Fitting an antibody to a YqzH-like protein

A glutamate on one helix of the target, a YqzH-like protein from Bacillaceae, meets a tyrosine, an arginine and a proline of the starting antibody Fv. Elsewhere the site offers a hydrophobic patch and an acidic edge.

Target sequence: MKNLQDAFYNWLSIKVVSNARPNDKAAQETLAYFDAVLKEDYHVEKILQIEEKEDLYYVHYMHQGEKKSMRFPKELVDFMLQAIEKEPHKYPIIE

Starting design: VH: QVQLQQSGPELVKPGASVKISCKASGYTFTSYYISWVKQRPGEGPEWIGRIDPGNGSTSSTGKFKDKATLTADKSSNTAYIHLSSLTSEDSAVYFCARLAPGQPLDYWGQGTTLTVSS VL: DIQMTQSPASLSASVGEAVTITCRLSENFLNIIAWYQQKQGKSPQLLVYRIFRRAEGVPSRFSGSGSGTQFSLKINSLQPEDFGTYYCQHGPLALLTFGGGTKLEIK

Folding the sequences together gives this model.
Amino acid sequence: MKNLQDAFYNWLSIKVVSNARPNDKAAQETLAYFDAVLKEDYHVEKILQIEEKEDLYYVHYMHQGEKKSMRFPKELVDFMLQAIEKEPHKYPIIE
Amino acid sequence: QVQLQQSGPELVKPGASVKISCKASGYTFTSYYISWVKQRPGEGPEWIGRIDPGNGSTSSTGKFKDKATLTADKSSNTAYIHLSSLTSEDSAVYFCARLAPGQPLDYWGQGTTLTVSS
Amino acid sequence: DIQMTQSPASLSASVGEAVTITCRLSENFLNIIAWYQQKQGKSPQLLVYRIFRRAEGVPSRFSGSGSGTQFSLKINSLQPEDFGTYYCQHGPLALLTFGGGTKLEIK
Repeated sequence: MKNLQDAFYNWLSIKVVSNARPNDKAAQETLAYFDAVLKEDYHVEKILQIEEKEDLYYVHYMHQGEKKSMRFPKELVDFMLQAIEKEPHKYPIIE
Repeated sequence: QVQLQQSGPELVKPGASVKISCKASGYTFTSYYISWVKQRPGEGPEWIGRIDPGNGSTSSTGKFKDKATLTADKSSNTAYIHLSSLTSEDSAVYFCARLAPGQPLDYWGQGTTLTVSS
Repeated sequence: DIQMTQSPASLSASVGEAVTITCRLSENFLNIIAWYQQKQGKSPQLLVYRIFRRAEGVPSRFSGSGSGTQFSLKINSLQPEDFGTYYCQHGPLALLTFGGGTKLEIK
């Protein structure tokens, strides 16, 4: 695993899905899974902000008592939401 | 101790229906989903779907949407799978398994063998 | 759709050997990976979840690893009770998919 970067990529991908589907319990549970991965496995203390600039997402977070950031191409992160939107019958909203 | 106890084996004819039970004990029934898994001989497990026993909400794969109906009875701590319009392709072992939100299947029932024979 | 390929399909090994079983996703997607052991005639049992965390009571000779698209289960110093079939599982968005399995046999 690319460790923390891969964990943030997964977290951000599902965060985008959960934001687009606020009533989807399956998306909420999947997001909670990666919240736990970031906190428990990688000791991320807090997610401060997600910032969008140009074709990138920036995730600002607290780690080891310091403010840090990572950036990801929107095309990669948004792939999951786009896949769900192409085949919504395979991914029903579960309330 | 967490236990999932399933009903006994079933031998049925094509076109019939069957209801398999999964009685939970040793934990708060409404705090965990129950999933159902199909496994034909010599094959890997195949996930059917899940039920939230607290509110009755279900989710299943498209393959099983018209084949399986999942229910739960909070008063008896029992989940059920109802399989309809049975064919030989439905012959398998059916497992129930406990699923915490966002977690894997941590406790499994012993399985119920269904044989559909003409 | 995300495809999941488990390898090898079967494996022969002796008690005391180490083995590695691999599960690969067709895309770098949500990395929700668990591993199960199934003895003949029994239900699957959870071994590893969240890629590398051992379930309660699972011996330390079992270890999970992986990132991106490839995940592995390693069994160090095989014991007689370790022979059986192993399955990986991918489970994003409450949609659980199992790998095709690896049958581990005594050489």

Antibody residues are marked HC (heavy chain) or LC (light chain) and numbered sequentially along each chain; unmarked residues belong to the target. Every structure and binding outcome here is computed, not measured. Each variant is compared with the baseline, the best design so far.

Problem. Explain what valine in place of HC Tyr33, with serine in place of LC Ala94, does to binding.

Solution. The pair impairs predicted binding and is dropped. Valine loses the tyrosine's hydrogen bond and packing with Glu29, while serine loses contact with Ala26. HC Pro101 also leaves Glu29. Either mutation could be responsible.

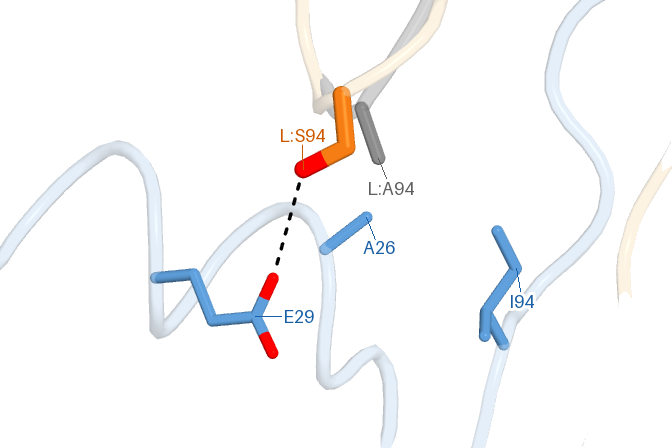
Serine (orange) replaces LC Ala94 (gray), with target Ala26, Glu29 and Ile94 in blue. The close-ups each come from a single predicted structure, whose polar contacts are dashed; the discussion ignores those that don't recur across predictions.

Problem. How does binding shift, if at all, with tyrosine in place of LC Leu30 and phenylalanine in place of LC Ile33?

Solution. Predicted binding shifts sharply downward, so the baseline stays. In CDR-L1, the leucine nestles against Asn10, Ile14, Phe34 and Met80, while the isoleucine only grazes Tyr33. Larger rings may crowd this region, but the variant cannot be placed reliably.

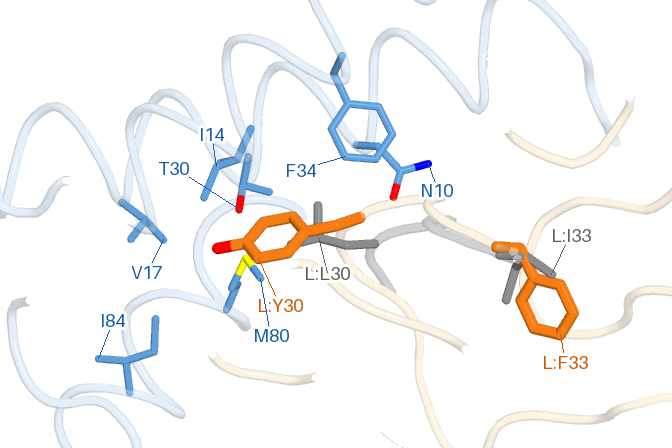
LC Tyr30 and LC Phe33, overlaid on the baseline pose, with Asn10, Ile14, Phe34 and Met80.

Problem. Does methionine in place of LC Arg50, with leucine in place of LC Phe52, improve binding?

Solution. No, modelled binding is far worse, and neither is kept. In CDR-L2, the arginine forms salt bridges with Glu40 and Asp41, and the phenylalanine rests against Asp41. Losing the positive charge plausibly hurts, though the new pose is uncertain.

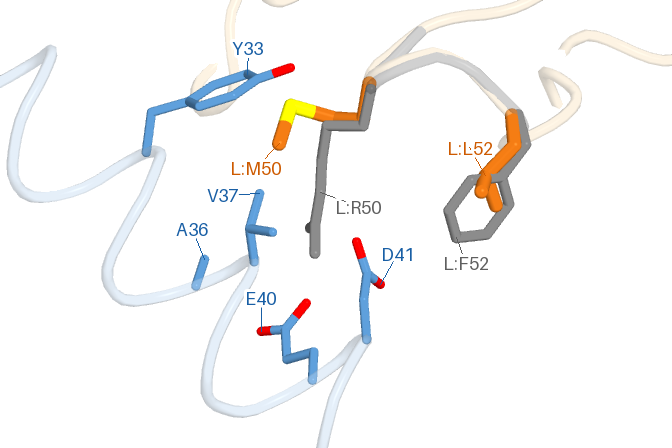
LC Met50 and LC Leu52, overlaid on the baseline pose, with Tyr33, Glu40 and Asp41.

Problem. Explain the effect of arginine in place of HC Pro101 and tyrosine in place of LC Arg50.

Solution. They greatly impair predicted binding and are discarded. The CDR-H3 proline lies against Glu29, where arginine might seem welcome, but replacing it could loosen the loop. Tyrosine, meanwhile, cannot form salt bridges with Glu40 and Asp41. No dependable pose emerges to test either explanation.

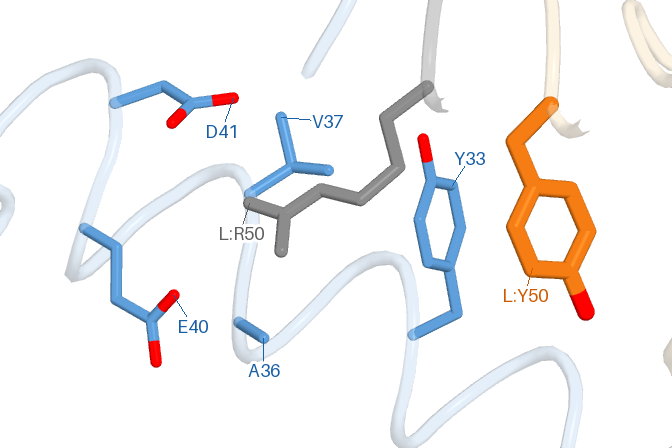
Tyrosine replaces LC Arg50, shown with Tyr33, Glu40 and Asp41.

Problem. Can you tell how binding shifts with leucine in place of LC Pro92?

Solution. It shifts upward in the prediction, giving a new baseline. The CDR-L3 proline only brushes Thr30, whereas leucine reaches Met80 and Tyr91. This hydrophobic packing seems to outweigh a lost hydrogen bond between the LC Leu93 backbone and Thr30.

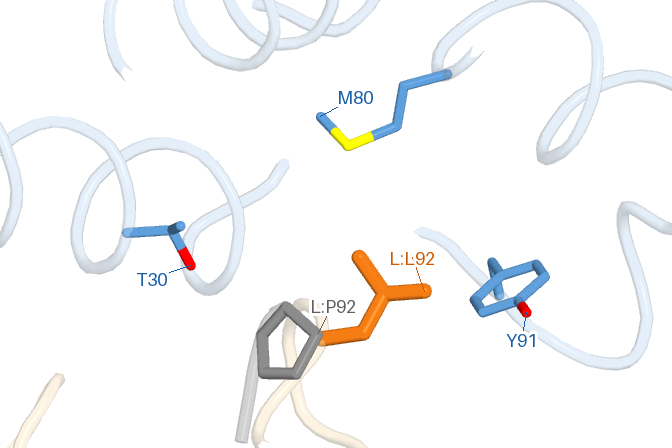
Leucine replaces LC Pro92, shown with Thr30, Met80 and Tyr91.

Problem. Does methionine in place of LC Phe29, with leucine in place of LC Ile33, improve binding?

Solution. Yes, predicted binding improves, and both carry forward. Methionine retains contact with Phe79 and Ala83 and adds Met80, perhaps because it bends where a ring cannot. LC Leu33 stays marginal, and LC Asn31 gains a hydrogen bond to Asn10. The credit cannot be divided between the mutations.

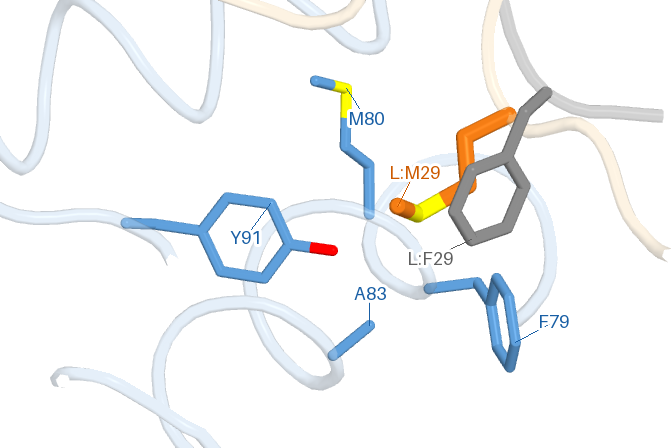
Methionine replaces LC Phe29, shown with Phe79, Met80 and Ala83.

Problem. Explain what lysine in place of HC Ser57 does to binding.

Solution. It enhances modelled binding and joins the baseline. The short CDR-H2 serine scarcely reaches Ile94, while lysine hydrogen-bonds to the backbone of Glu95. Its length and positive charge probably suit this acidic end of the target.

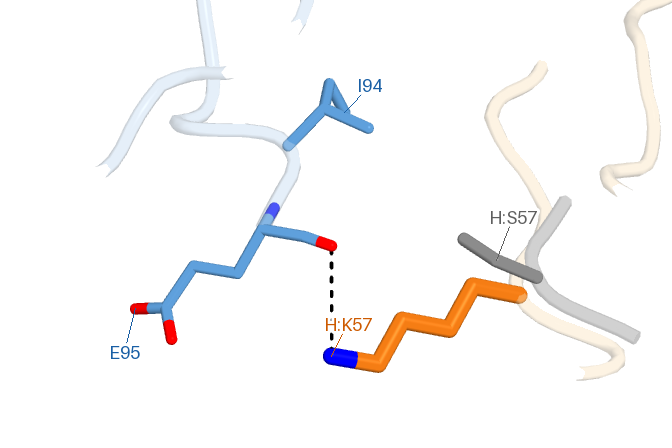
Lysine replaces HC Ser57, shown with Ile94 and Glu95.

Problem. How does binding shift, if at all, with aspartate in place of HC Asn55 and threonine in place of HC Gly102?

Solution. Predicted binding hardly shifts, and the baseline stands. Aspartate, like asparagine, only skims Lys25. Threonine trades glycine's faint contact with Glu29 and Tyr33 for equally faint contact with Ala32, Tyr33 and Ala36.

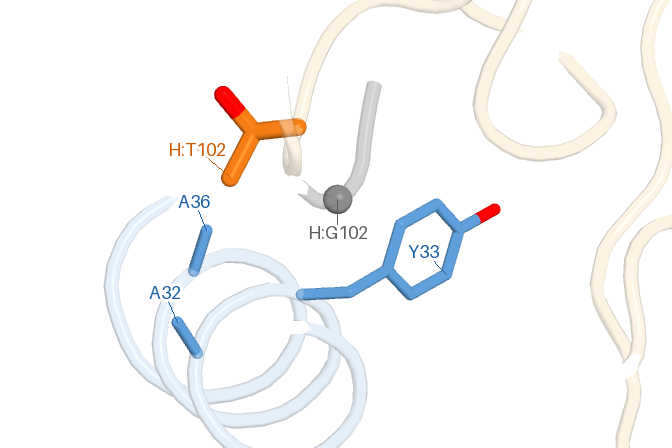
Threonine replaces HC Gly102 near Ala32, Tyr33 and Ala36, with the baseline overlaid on the new pose.

Problem. Does lysine in place of HC Pro101, with isoleucine in place of LC Leu93, improve binding?

Solution. No, computed binding is much worse, and the pair is dropped. Lysine lies against Glu29 as proline does, without forming a salt bridge. Isoleucine keeps Ala26 and picks up Glu29 but loses Ala27, Met80 and Tyr91. Branching near the backbone may fit poorly here, though removing the proline could also matter.

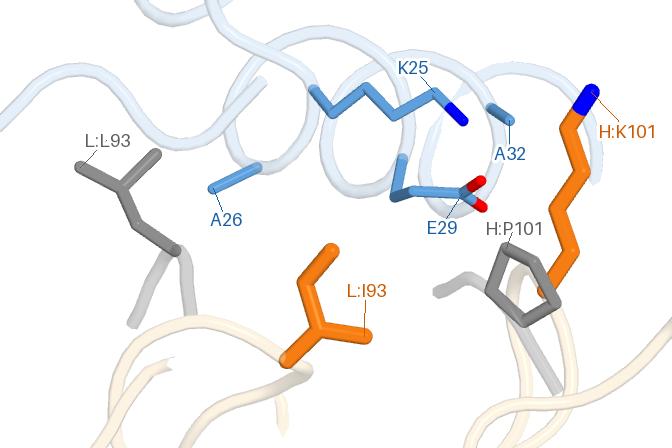
LC Ile93 and HC Lys101 near Ala26 and Glu29, with the baseline overlaid on the new pose.

Problem. Explain the effect of tryptophan in place of HC Arg50 and lysine in place of LC Arg53.

Solution. They severely impair predicted binding and are not kept. Tryptophan gives up the salt bridge to Glu29 and leans on Ile94 instead. Lysine, still positive but shorter than arginine, loses the bridge to Asp41. Both losses may contribute.

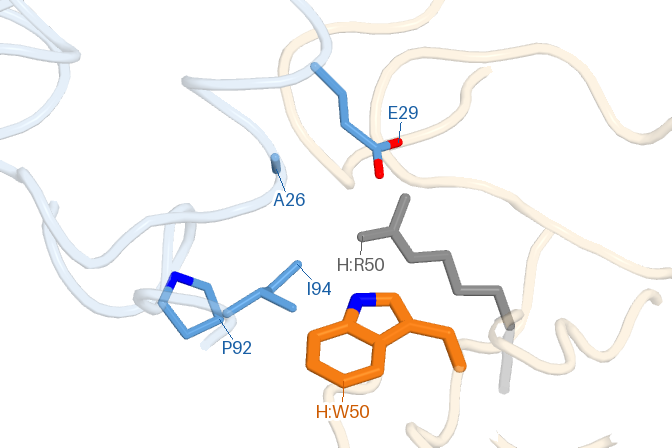
Tryptophan replaces HC Arg50, shown with Glu29 and Ile94.

Problem. Can you tell how binding shifts with tryptophan in place of LC Leu93?

Solution. Modelled binding shifts far downward, leaving the baseline in place. Tryptophan adds Ile14, Val17, Ile84 and a hydrogen bond to Asp24, but loses Met80, while LC Met29 leaves Phe79. These contacts do not explain so large a drop; the bulky ring may strain the fit.

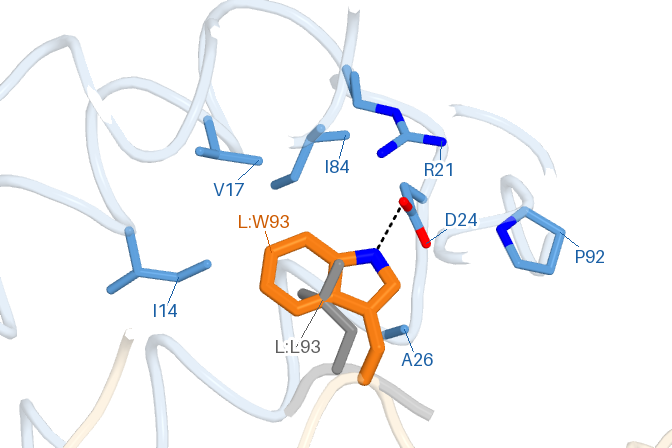
Tryptophan replaces LC Leu93, shown with Ile14, Val17, Asp24 and Ile84.

Problem. Does aspartate in place of LC Asn31, with glutamate in place of LC Gly91, improve binding?

Solution. Yes, binding is predicted to improve, and both enter the baseline. Aspartate loses asparagine's side-chain hydrogen bond to Asn10 but keeps the backbone bond and packing. It also contacts Met1 and hydrogen-bonds to its backbone, perhaps favored by the positive amino terminus. LC Ile51 gains Met1, LC Leu30 gains Ile14, and LC Met29 takes over Tyr91 from LC Leu92. The glutamate makes no lasting target contact but could act indirectly.

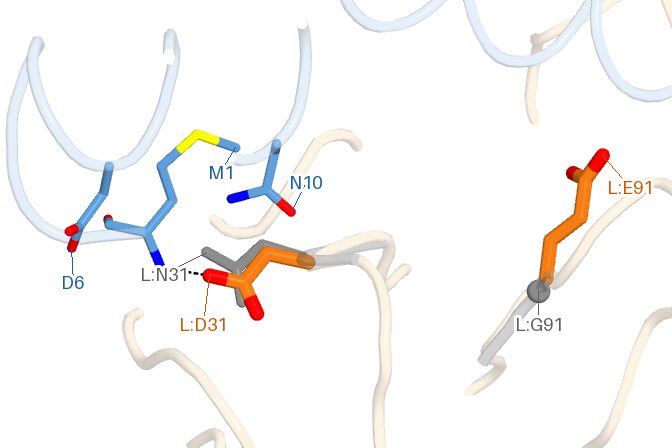
Aspartate replaces LC Asn31 and glutamate replaces LC Gly91, shown with Met1, Asp6 and Asn10.

Problem. Explain what isoleucine in place of HC Ser59 does to binding.

Solution. It leaves predicted binding about the same and is not adopted. Both side chains sit against Ile94, so the extra hydrophobic bulk apparently adds little.

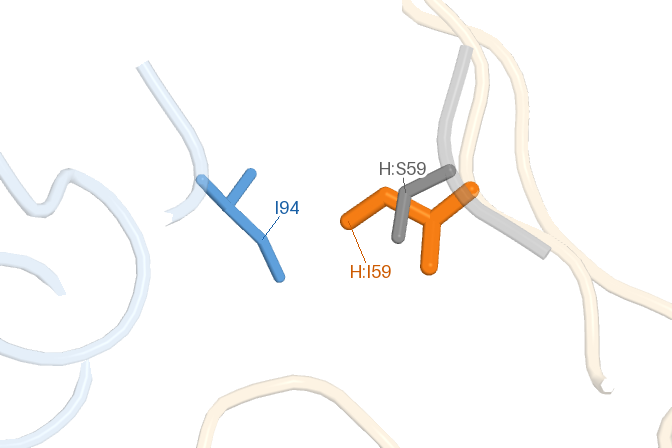
Isoleucine replaces HC Ser59, shown with Ile94.

Problem. How does binding shift, if at all, with lysine in place of LC Leu30 and tryptophan in place of LC Leu93?

Solution. It shifts steeply downward in the prediction, and the baseline holds. Lysine hydrogen-bonds to Ser13 but loses Ile14 and brings charge against Phe34 and Met80. Tryptophan again spreads onto Ile14, Val17 and Asp24. Since tryptophan alone already fares badly, lysine's share is unclear.

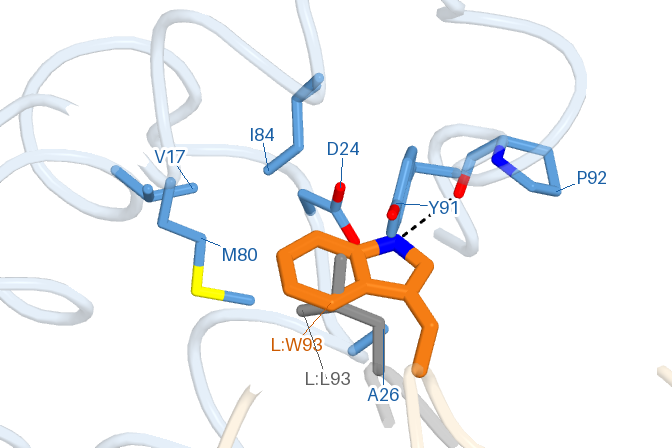
Tryptophan replaces LC Leu93, shown with Val17, Asp24, Met80 and Tyr91.

Problem. Does tyrosine in place of LC Ile32 improve binding?

Solution. No, it makes predicted binding worse and is dropped. Tyrosine keeps isoleucine's contacts with Tyr33 and Phe34 and adds Thr30, so contacts alone do not account for the result. A compact aliphatic side chain may simply fit better.

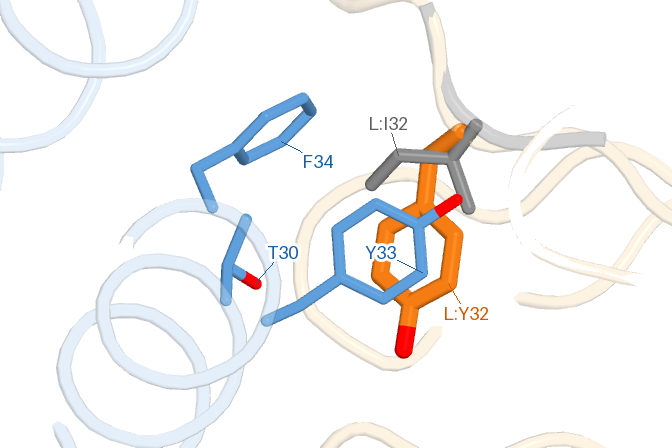
Tyrosine replaces LC Ile32, shown with Thr30, Tyr33 and Phe34.

The best design carries HC Lys57, LC Met29, LC Asp31, LC Leu33, LC Glu91 and LC Leu92. Its interface is modelled with confidence, and it is predicted to bind far better than the start.

Final design: VH: QVQLQQSGPELVKPGASVKISCKASGYTFTSYYISWVKQRPGEGPEWIGRIDPGNGKTSSTGKFKDKATLTADKSSNTAYIHLSSLTSEDSAVYFCARLAPGQPLDYWGQGTTLTVSS VL: DIQMTQSPASLSASVGEAVTITCRLSENMLDILAWYQQKQGKSPQLLVYRIFRRAEGVPSRFSGSGSGTQFSLKINSLQPEDFGTYYCQHELLALLTFGGGTKLEIK

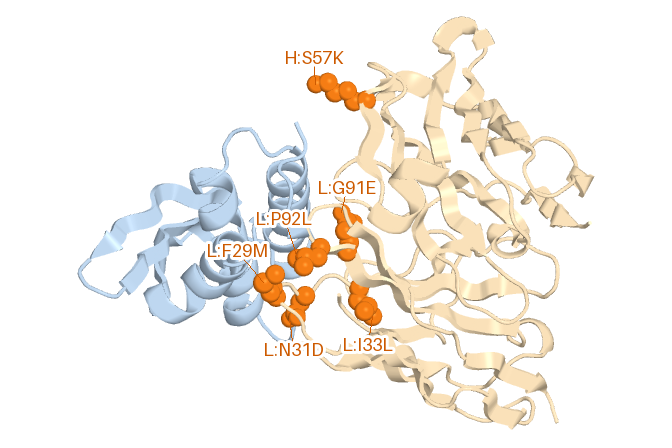
The final complex, with the target pale blue, the antibody pale orange and the mutated side chains as orange spheres.

The predictions favor medium-sized aliphatic side chains on the hydrophobic patch: LC Leu30 against Ile14, Phe34 and Met80, LC Ile32 against Tyr33 and Phe34, and LC Leu93 between Ala26 and Tyr91, with flexible LC Met29 alongside. They also favor keeping partners for the target's acids: HC Tyr33, HC Arg50 and HC Pro101 around Glu29, and LC Arg50 and LC Arg53 at the Glu40 and Asp41 edge, although that evidence comes from paired mutations.

At the margins, LC Asp31 engages Met1. LC Leu92 and HC Lys57 each improve predicted binding, though their new contacts do not persist in the final model. The predictions argue against large aromatics in place of LC Ile32 or LC Leu93, against giving up the arginine salt bridges, and against assuming that more contacts mean a better fit.